# Editing a minibinder against Porphyromonas alpha-ribazole phosphatase

The target was alpha-ribazole phosphatase from Porphyromonas, possibly a single domain of the protein.

Target sequence: MKELWVVRHTAVDVPEGVCYGGTDVGLKESFPEEAAVVAQNLKGYIPDVILTSPLSRAIRLAKAVGYEGAPIDARLREQHFGDWEMQRYDEITDPQMQLWYEDYIHVVPTNGESFAQLVERLGGFVEELRSSEHKRFLAFAHGGVQMAIGAYLGLYEMIDAPKYIQGYGSIVKYQL

Its site comprised Arg8, loop residues 15–20 and 88–90, the region from Gln98 to Tyr104, Met147 and the stretch from Ile159 to Tyr168. A 70-residue minibinder met this surface mainly through two helices.

Starting binder sequence: MSEAFIRLIDRYFDLLRKIKELRREMERGGRSEEEEEELRELQRELREVGTRIFRAITNGDPDSVEEEAR

The two are predicted to dock like this:
Amino acid sequence: MKELWVVRHTAVDVPEGVCYGGTDVGLKESFPEEAAVVAQNLKGYIPDVILTSPLSRAIRLAKAVGYEGAPIDARLREQHFGDWEMQRYDEITDPQMQLWYEDYIHVVPTNGESFAQLVERLGGFVEELRSSEHKRFLAFAHGGVQMAIGAYLGLYEMIDAPKYIQGYGSIVKYQL
Amino acid sequence: MSEAFIRLIDRYFDLLRKIKELRREMERGGRSEEEEEELRELQRELREVGTRIFRAITNGDPDSVEEEAR
């Protein structure tokens, strides 16, 4: 039985209500305190393999908790919201957005990625881990990644994924 | 997870169900002006509720979702 722990980065320095997705945004000044809590919650877990999203908010957290230089896996990137990134949700006028609210699983944000596409690429990541000789994995990533992996593993249906969102600095533990 | 966030998600699913049912009725009986107005109102409400849900997801604090004003 293999274990995968996925860490959501700490609070981002982005105005409230702004979609940021795959945009490489900075972290709030609370980062050192939040990272210390994450480090405490990781105590006792000795991973065989450590991986990080290519986005700096995940890389910085990995470094802060003792895993500087953790290899990057591009599949761990947050969902790409395309043209909607760095706009307030309530100010986006793209007609695609109404279609997306009616089916956020399959409708693709303009020049972005649907939730179903996110689940698919993380499914490939999970299957690679399952076929590996290693047993204990640690990944520094994002909230969307946590939701997508849970859905891929069948812990909940894709439509229900928002009910399972975890906060900044959260660690979700999966059995593979 | 706050009770407010859970109720917001439940409302979102209720609106999706209503939109689906209305679209089905409009396909069977033709599209009346009254049905089109009802659809637009449901879609506007869905966007308002959806914005609040995804804002909370994006900001990482679903427990801070407040009760709907009014």

Each step edited the running best and was compared with it. All structures, and all gains, losses and ties in binding, were computed rather than measured.

## 1. Tyr12Trp/Arg23Trp

In the binder's first helix, Tyr12 lay against target Tyr101 and Tyr104 and hydrogen-bonded to the Tyr101 backbone, while Arg23 formed a salt bridge with target Glu102. The double edit came out behind in the prediction. Trp12 kept the hydrogen bond but lost the Tyr101 packing, and Trp23 found no lasting partner. Either loss could have contributed.

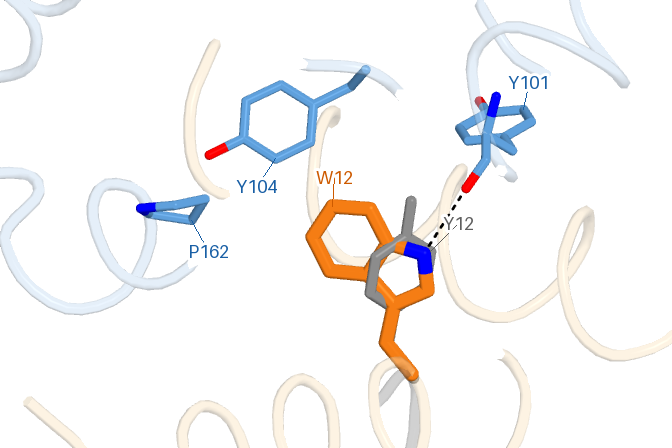
Tyr12Trp beside target Tyr101, Tyr104 and Pro162, with the old side chain gray, the new one orange and target residues blue. These views use one predicted model apiece and draw its polar contacts as dashes; only those that persist from model to model count as bonds in the text.

## 2. Phe13Lys/Pro62Met

Binder Phe13, in the first helix, rested on target Ile159 and Lys163; Pro62, in a loop after the second helix, touched target Ile165. Predicted binding was improved, and both edits were carried forward. Lys13 retained Ile159 and formed a salt bridge with target Asp160, despite the like charge of Lys163 nearby. Met62 reached target Gln166 as well as Ile165. Charge pairing, added packing or both may have helped.

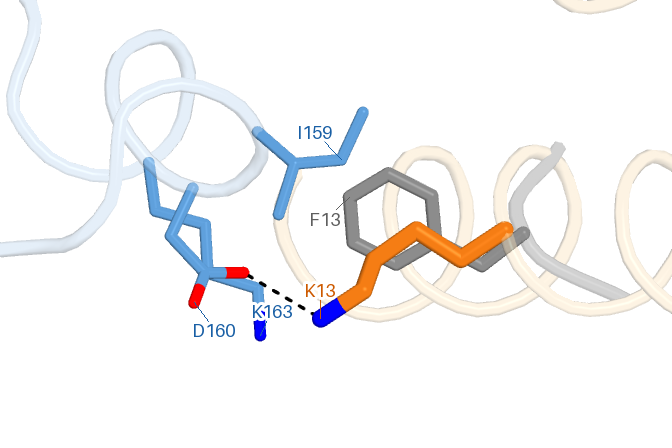
Phe13Lys with target Ile159, Asp160 and Lys163.

## 3. Lys13Met/Thr58Ile

Binder Lys13 contacted target Ile159 and Asp160. Thr58, in the second helix, nestled against target Tyr20 and Tyr89, hydrogen-bonding to Tyr89 and, through its backbone, to Tyr20 and Tyr168. Computed binding went down. Met13 lacked the salt bridge, and Ile58 reached target Phe81 but gave up the Tyr89 and Tyr168 bonds. Extra hydrophobic contact apparently did not repay the polar losses.

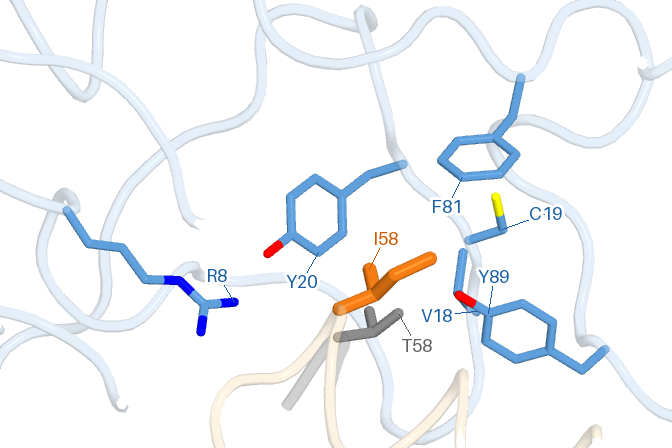
Thr58Ile among target Tyr20, Phe81 and Tyr89.

## 4. Leu46Ile/Gly60Gln

Leu46, in the binder's second helix, sat against target Tyr101 and Glu102, whereas loop residue Gly60 only grazed target Arg8, Gly167 and Tyr168. Predicted binding was essentially unchanged, so the running best stood. Ile46 kept only Glu102, and Gln60 made no persistent contact. The packing of position 46 against Tyr101 seemed dispensable.

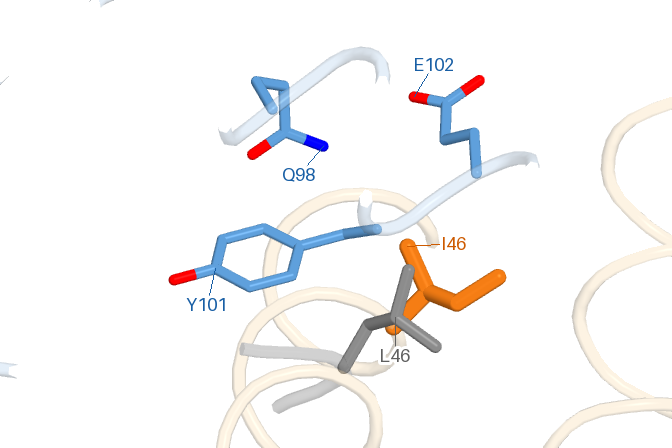
Leu46Ile near target Gln98, Tyr101 and Glu102.

## 5. Tyr12Phe/Phe54Tyr

These edits removed a hydroxyl from binder Tyr12, which bonded to the target Tyr101 backbone and touched Tyr104, and added one to Phe54, a second-helix residue among target Tyr89, Trp100 and Tyr104. By the model, the variant was less likely to bind. Phe12 touched Tyr101 and Tyr104 without the hydrogen bond, and Tyr54 lost Tyr104. The missing bond may have mattered, or a hydroxyl may have fitted poorly in the aromatic cluster.

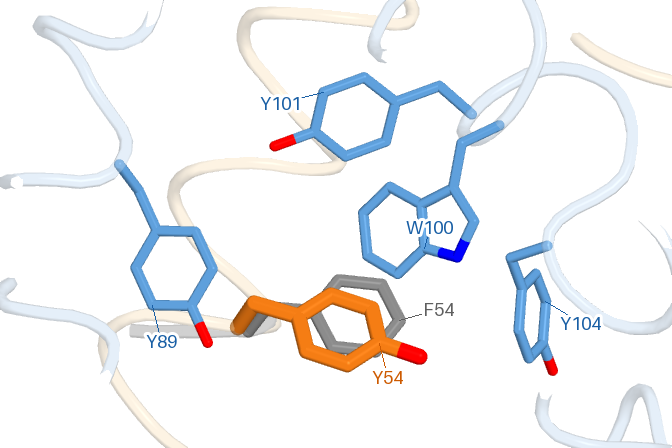
Phe54Tyr with target Tyr89, Trp100, Tyr101 and Tyr104.

## 6. Arg23Tyr/Phe54Ile

Binder Arg23 paired with target Glu102, and Phe54 contacted target Tyr89, Trp100 and Tyr104. Replacing both left computed binding about level. Tyr23 leaned on Glu102 and hydrogen-bonded to it, plausibly substituting for the salt bridge. Ile54 kept Tyr89 and Trp100, suggesting that neither a ring nor the Tyr104 contact was essential there.

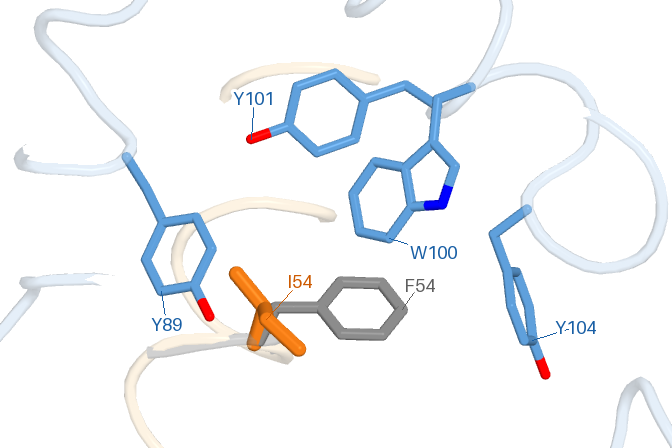
Phe54Ile beside target Tyr89, Trp100, Tyr101 and Tyr104.

## 7. Met1Pro/Gln43Leu

The binder's N-terminal Met1 touched target Ile165, while Gln43, in the second helix, lay against target Gln98 and hydrogen-bonded to Glu102. The variant came out about even in the prediction. Pro1 contacted target Lys163 and Ile165, and Leu43 rested on Glu102. The hydrogen bond from position 43 therefore appeared replaceable.

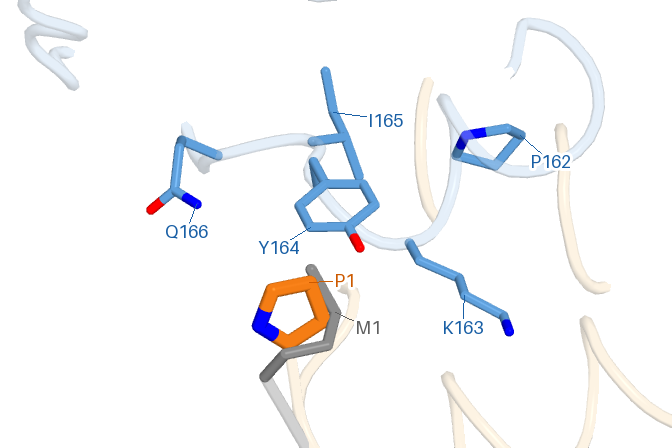
Met1Pro near target Lys163 and Ile165.

## 8. Phe5Tyr/Arg55His

Binder Phe5, in the first helix, sat on target Ile165. Arg55, in the second, touched target Gly17 and Tyr89, close to the like-charged Arg88. No clear change in binding was predicted. Tyr5 added packing and a hydrogen bond to the backbone at target Pro162. His55 met target Glu16 and bonded to the Gly17 backbone, while binder Asn59 lost its own bond there. Gains and losses may have cancelled.

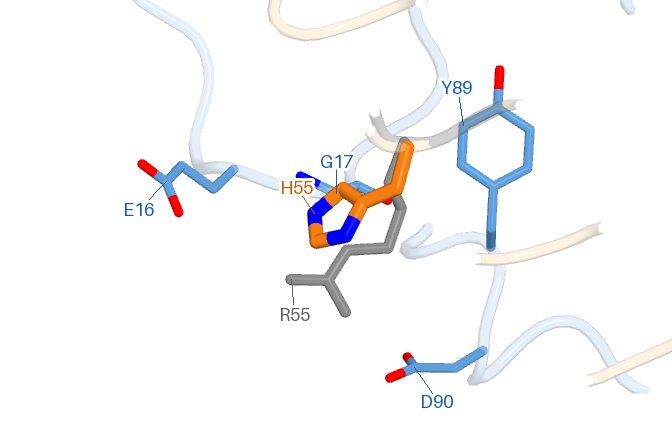
Arg55His with target Glu16, Gly17, Tyr89 and Asp90.

## 9. Met1Tyr/Gly50Ile

Binder Met1 contacted target Ile165, and Gly50, in the second helix, just brushed target Tyr101. Computed binding stayed much the same. Tyr1 moved to target Lys163 and Tyr164, and Ile50 reached Trp100, Tyr101 and Tyr104. However, binder Thr51 and Asn59 lost their hydrogen bonds to target Tyr101 and Gly17, respectively, perhaps offsetting the added packing.

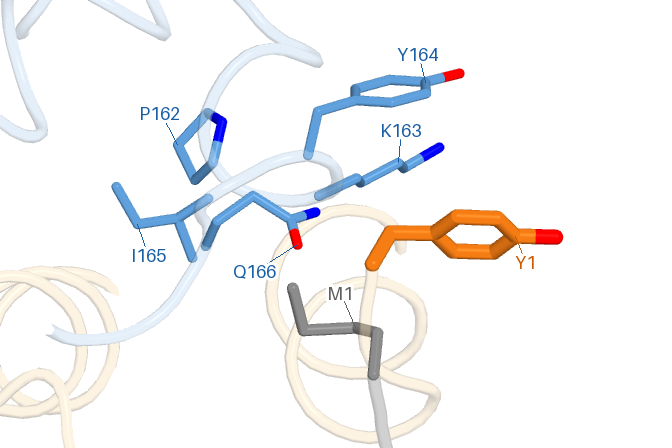
Met1Tyr beside target Lys163, Tyr164 and Ile165.

## 10. Phe5Asp/Thr51Pro/Asn59Phe

Binder Phe5 touched target Ile165. In the second helix, Thr51 contacted target Tyr89 and Asp90 and bonded to Tyr101, while Asn59 lay against Glu16 and bonded to the Gly17 backbone and Tyr168. Together, the edits were predicted to diminish binding. The pose shifted, Asp5 left the interface, and Pro51 and Phe59 lacked those hydrogen bonds, although the Phe59 backbone bonded to target Arg8. Proline may also have strained the helix, but no single cause was isolated.

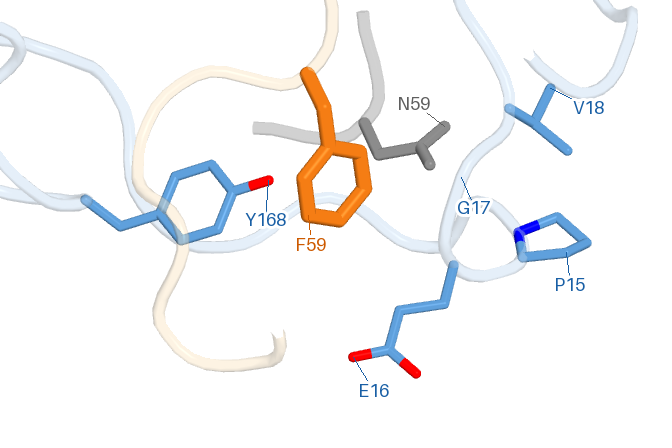
Asn59Phe near target Glu16, Gly17 and Tyr168, with the old binder laid onto the new pose.

## 11. Phe5Leu/Gln43Glu/Leu46Tyr

Binder Phe5 rested on target Ile165, Gln43 contacted target Gln98 and Glu102, and Leu46 touched Tyr101 and Glu102. Predicted binding was sharply reduced. Leu5 kept Ile165 and Tyr46 bonded to the Glu102 backbone, but Glu43 disengaged, and binder Leu16 and Arg23 both lost Glu102. Because uncharged leucine had been tolerated at 43, repulsion between Glu43 and Glu102 was a plausible cause.

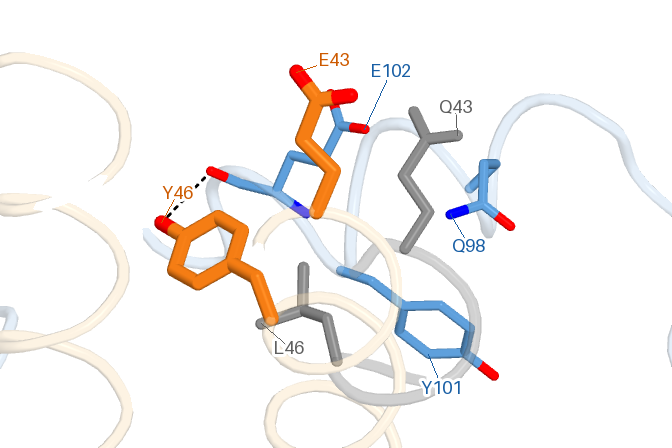
Leu46Tyr/Gln43Glu with target Gln98, Tyr101 and Glu102.

## 12. Phe54Met/Thr58Leu

Binder Phe54 sat among target Tyr89, Trp100 and Tyr104, and Thr58 hydrogen-bonded to target Tyr20, Tyr89 and Tyr168. This pair came out behind the running best in the prediction. Met54 kept the same partners as the tolerated Ile54. Leu58 touched target Cys19 and Tyr20 but retained only the Tyr168 bond. Taken with step 3, this suggested that position 58 accommodated larger nonpolar side chains poorly.

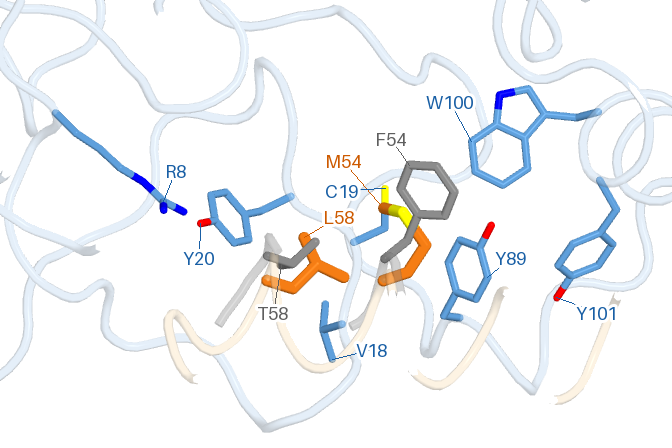
Thr58Leu/Phe54Met among target Cys19, Tyr20, Tyr89 and Trp100.

## 13. Phe54Trp/Asn59Arg

Binder Phe54 contacted target Tyr89, Trp100 and Tyr104, while Asn59 touched target Glu16 and bonded to Gly17 and Tyr168. By the model, the variant was about as likely to bind as the running best. Trp54 additionally reached target Met147, and Arg59 traded the Gly17 bond for a salt bridge with Glu16. The contacts did not explain why these additions brought no benefit.

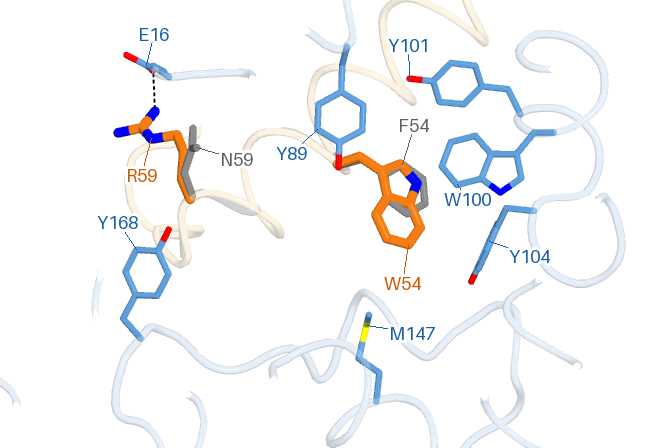
Phe54Trp/Asn59Arg with target Glu16, Tyr89, Trp100, Tyr104 and Met147.

## 14. Ile9Met/Tyr12Leu

In the binder's first helix, Ile9 lay against target Pro162 and Lys163, and Tyr12 touched Tyr104 and bonded to the Tyr101 backbone. Computed binding fell. Met9 kept its partners, but Leu12 lost the hydrogen bond, and binder Met1, Phe5 and Ile6 lost contact with target Ile165 or Lys163. Tyrosine's shape and hydroxyl together may have suited position 12, since tryptophan had kept the bond yet also belonged to a losing variant.

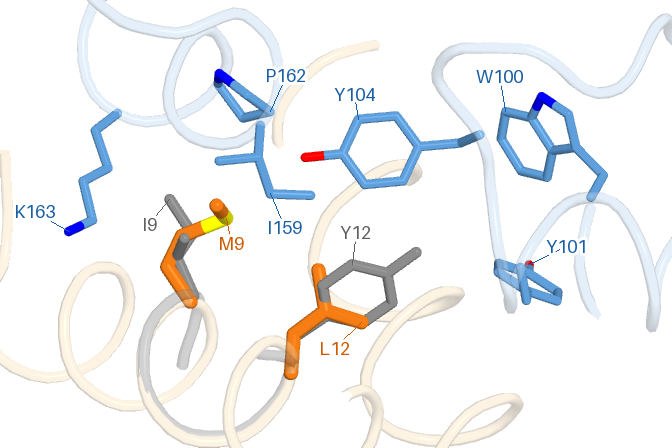
Ile9Met/Tyr12Leu near target Tyr101, Tyr104, Pro162 and Lys163.

## 15. Leu16Phe/Gln43Glu/Gly60Pro

Binder Leu16, in the first helix, touched target Glu102, as did Gln43, which also met Gln98; Gly60 skimmed target Arg8, Gly167 and Tyr168. The edits were predicted to diminish binding greatly. The pose moved, Phe16 turned to target Asp103 and Ile159, and Pro60 remained marginal. As in step 11, Glu43 lacked a stable partner and binder Arg23 lost its salt bridge. That repetition supported repulsion from Glu102, although Gln43Glu was never tested alone.

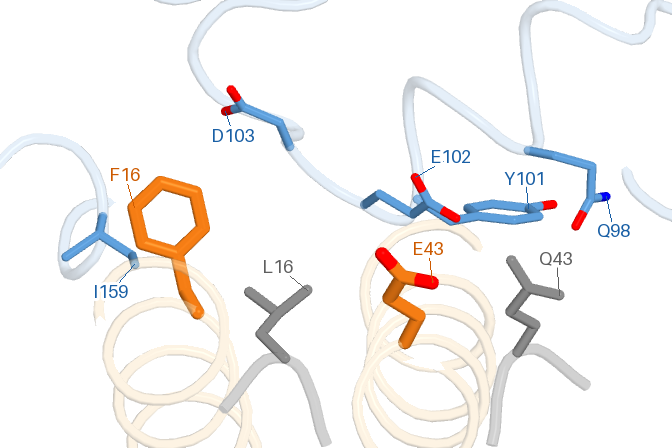
Leu16Phe/Gln43Glu beside target Gln98, Glu102, Asp103 and Ile159.

## 16. Phe5Tyr/Thr58Ser/Asn59Asp

Binder Phe5 touched target Ile165, Thr58 engaged target Tyr20, Tyr89 and Tyr168, and Asn59 met Glu16, Gly17 and Tyr168. Computed binding went up, and this variant became the running best. Tyr5 again bonded to the target Pro162 backbone. Ser58 gave up Tyr89 but bonded to the Val18 backbone, keeping its backbone bonds to Tyr20 and Tyr168. Asp59 preserved the asparagine's contacts despite the like charge of Glu16. Binder Phe54 and Ile57 gained target Tyr101 and Met147, respectively. The smaller serine may have allowed closer seating, although credit could not be divided among the edits.

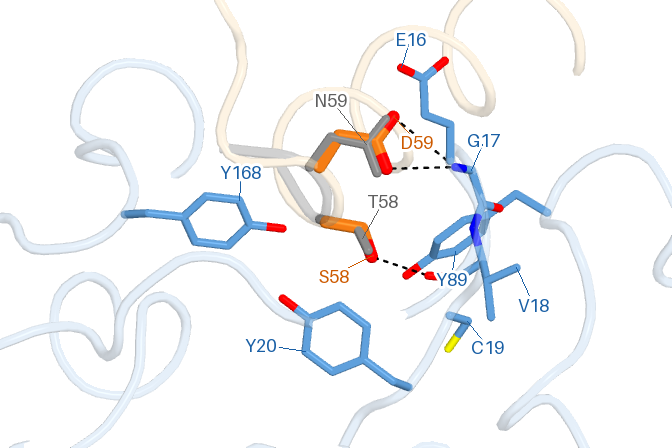
Thr58Ser/Asn59Asp among target Glu16, Gly17, Val18, Tyr20 and Tyr168.

## 17. Ile9Leu/Ile19Ala

Binder Ile9 contacted target Pro162 and Lys163, while Ile19, further along the first helix, had only slight contact with target Glu102. Predicted binding was effectively unchanged, and neither edit was kept. Leu9 retained both partners and Ala19 had none, consistent with a conservative exchange and a peripheral position.

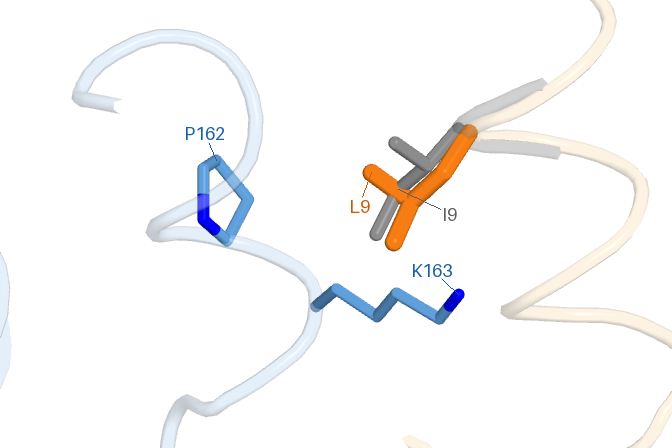
Ile9Leu with target Pro162 and Lys163.

## The final design and the target's preferences

The overall best came from step 16 and carried Phe5Tyr/Phe13Lys/Thr58Ser/Asn59Asp/Pro62Met. It came out ahead of the starting binder in the prediction, with a confidently modelled interface.

Final binder sequence: MSEAYIRLIDRYKDLLRKIKELRREMERGGRSEEEEEELRELQRELREVGTRIFRAISDGDMDSVEEEAR

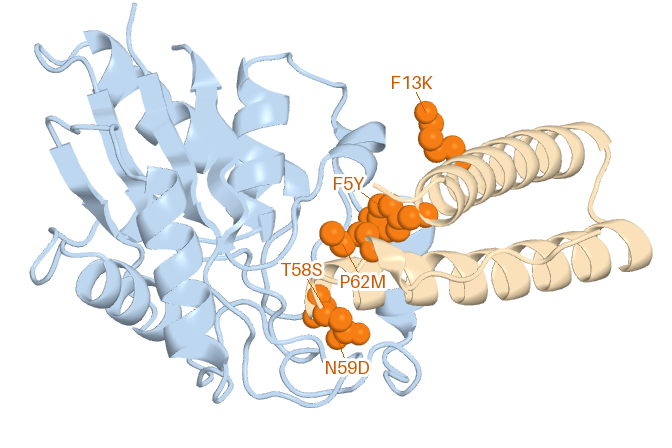
The final complex, with the target pale blue, the binder pale orange and side chains differing from the start shown as orange spheres.

Because edits always came in groups, preferences at single positions remained inferences. The predictions favored a hydrophobic residue at binder position 54, against target Tyr89 and Trp100, and tyrosine at 12, bonded to the Tyr101 backbone. Along target residues 159–166, they favored tyrosine at binder position 5, an aliphatic side chain at 9, lysine at 13 to pair with Asp160, and methionine at 62. Against the target loop at 16–20, they favored a small hydroxyl side chain at binder position 58, with aspartate, asparagine or arginine accepted at 59. Target Glu102 was suited by arginine or tyrosine at binder position 23 and an uncharged residue at 43.

The predictions argued against larger nonpolar residues at 58, replacement of Tyr12, and the combination of Asp5, Pro51 and Phe59. Most strongly, they disfavored designs placing glutamate at binder position 43, beside target Glu102.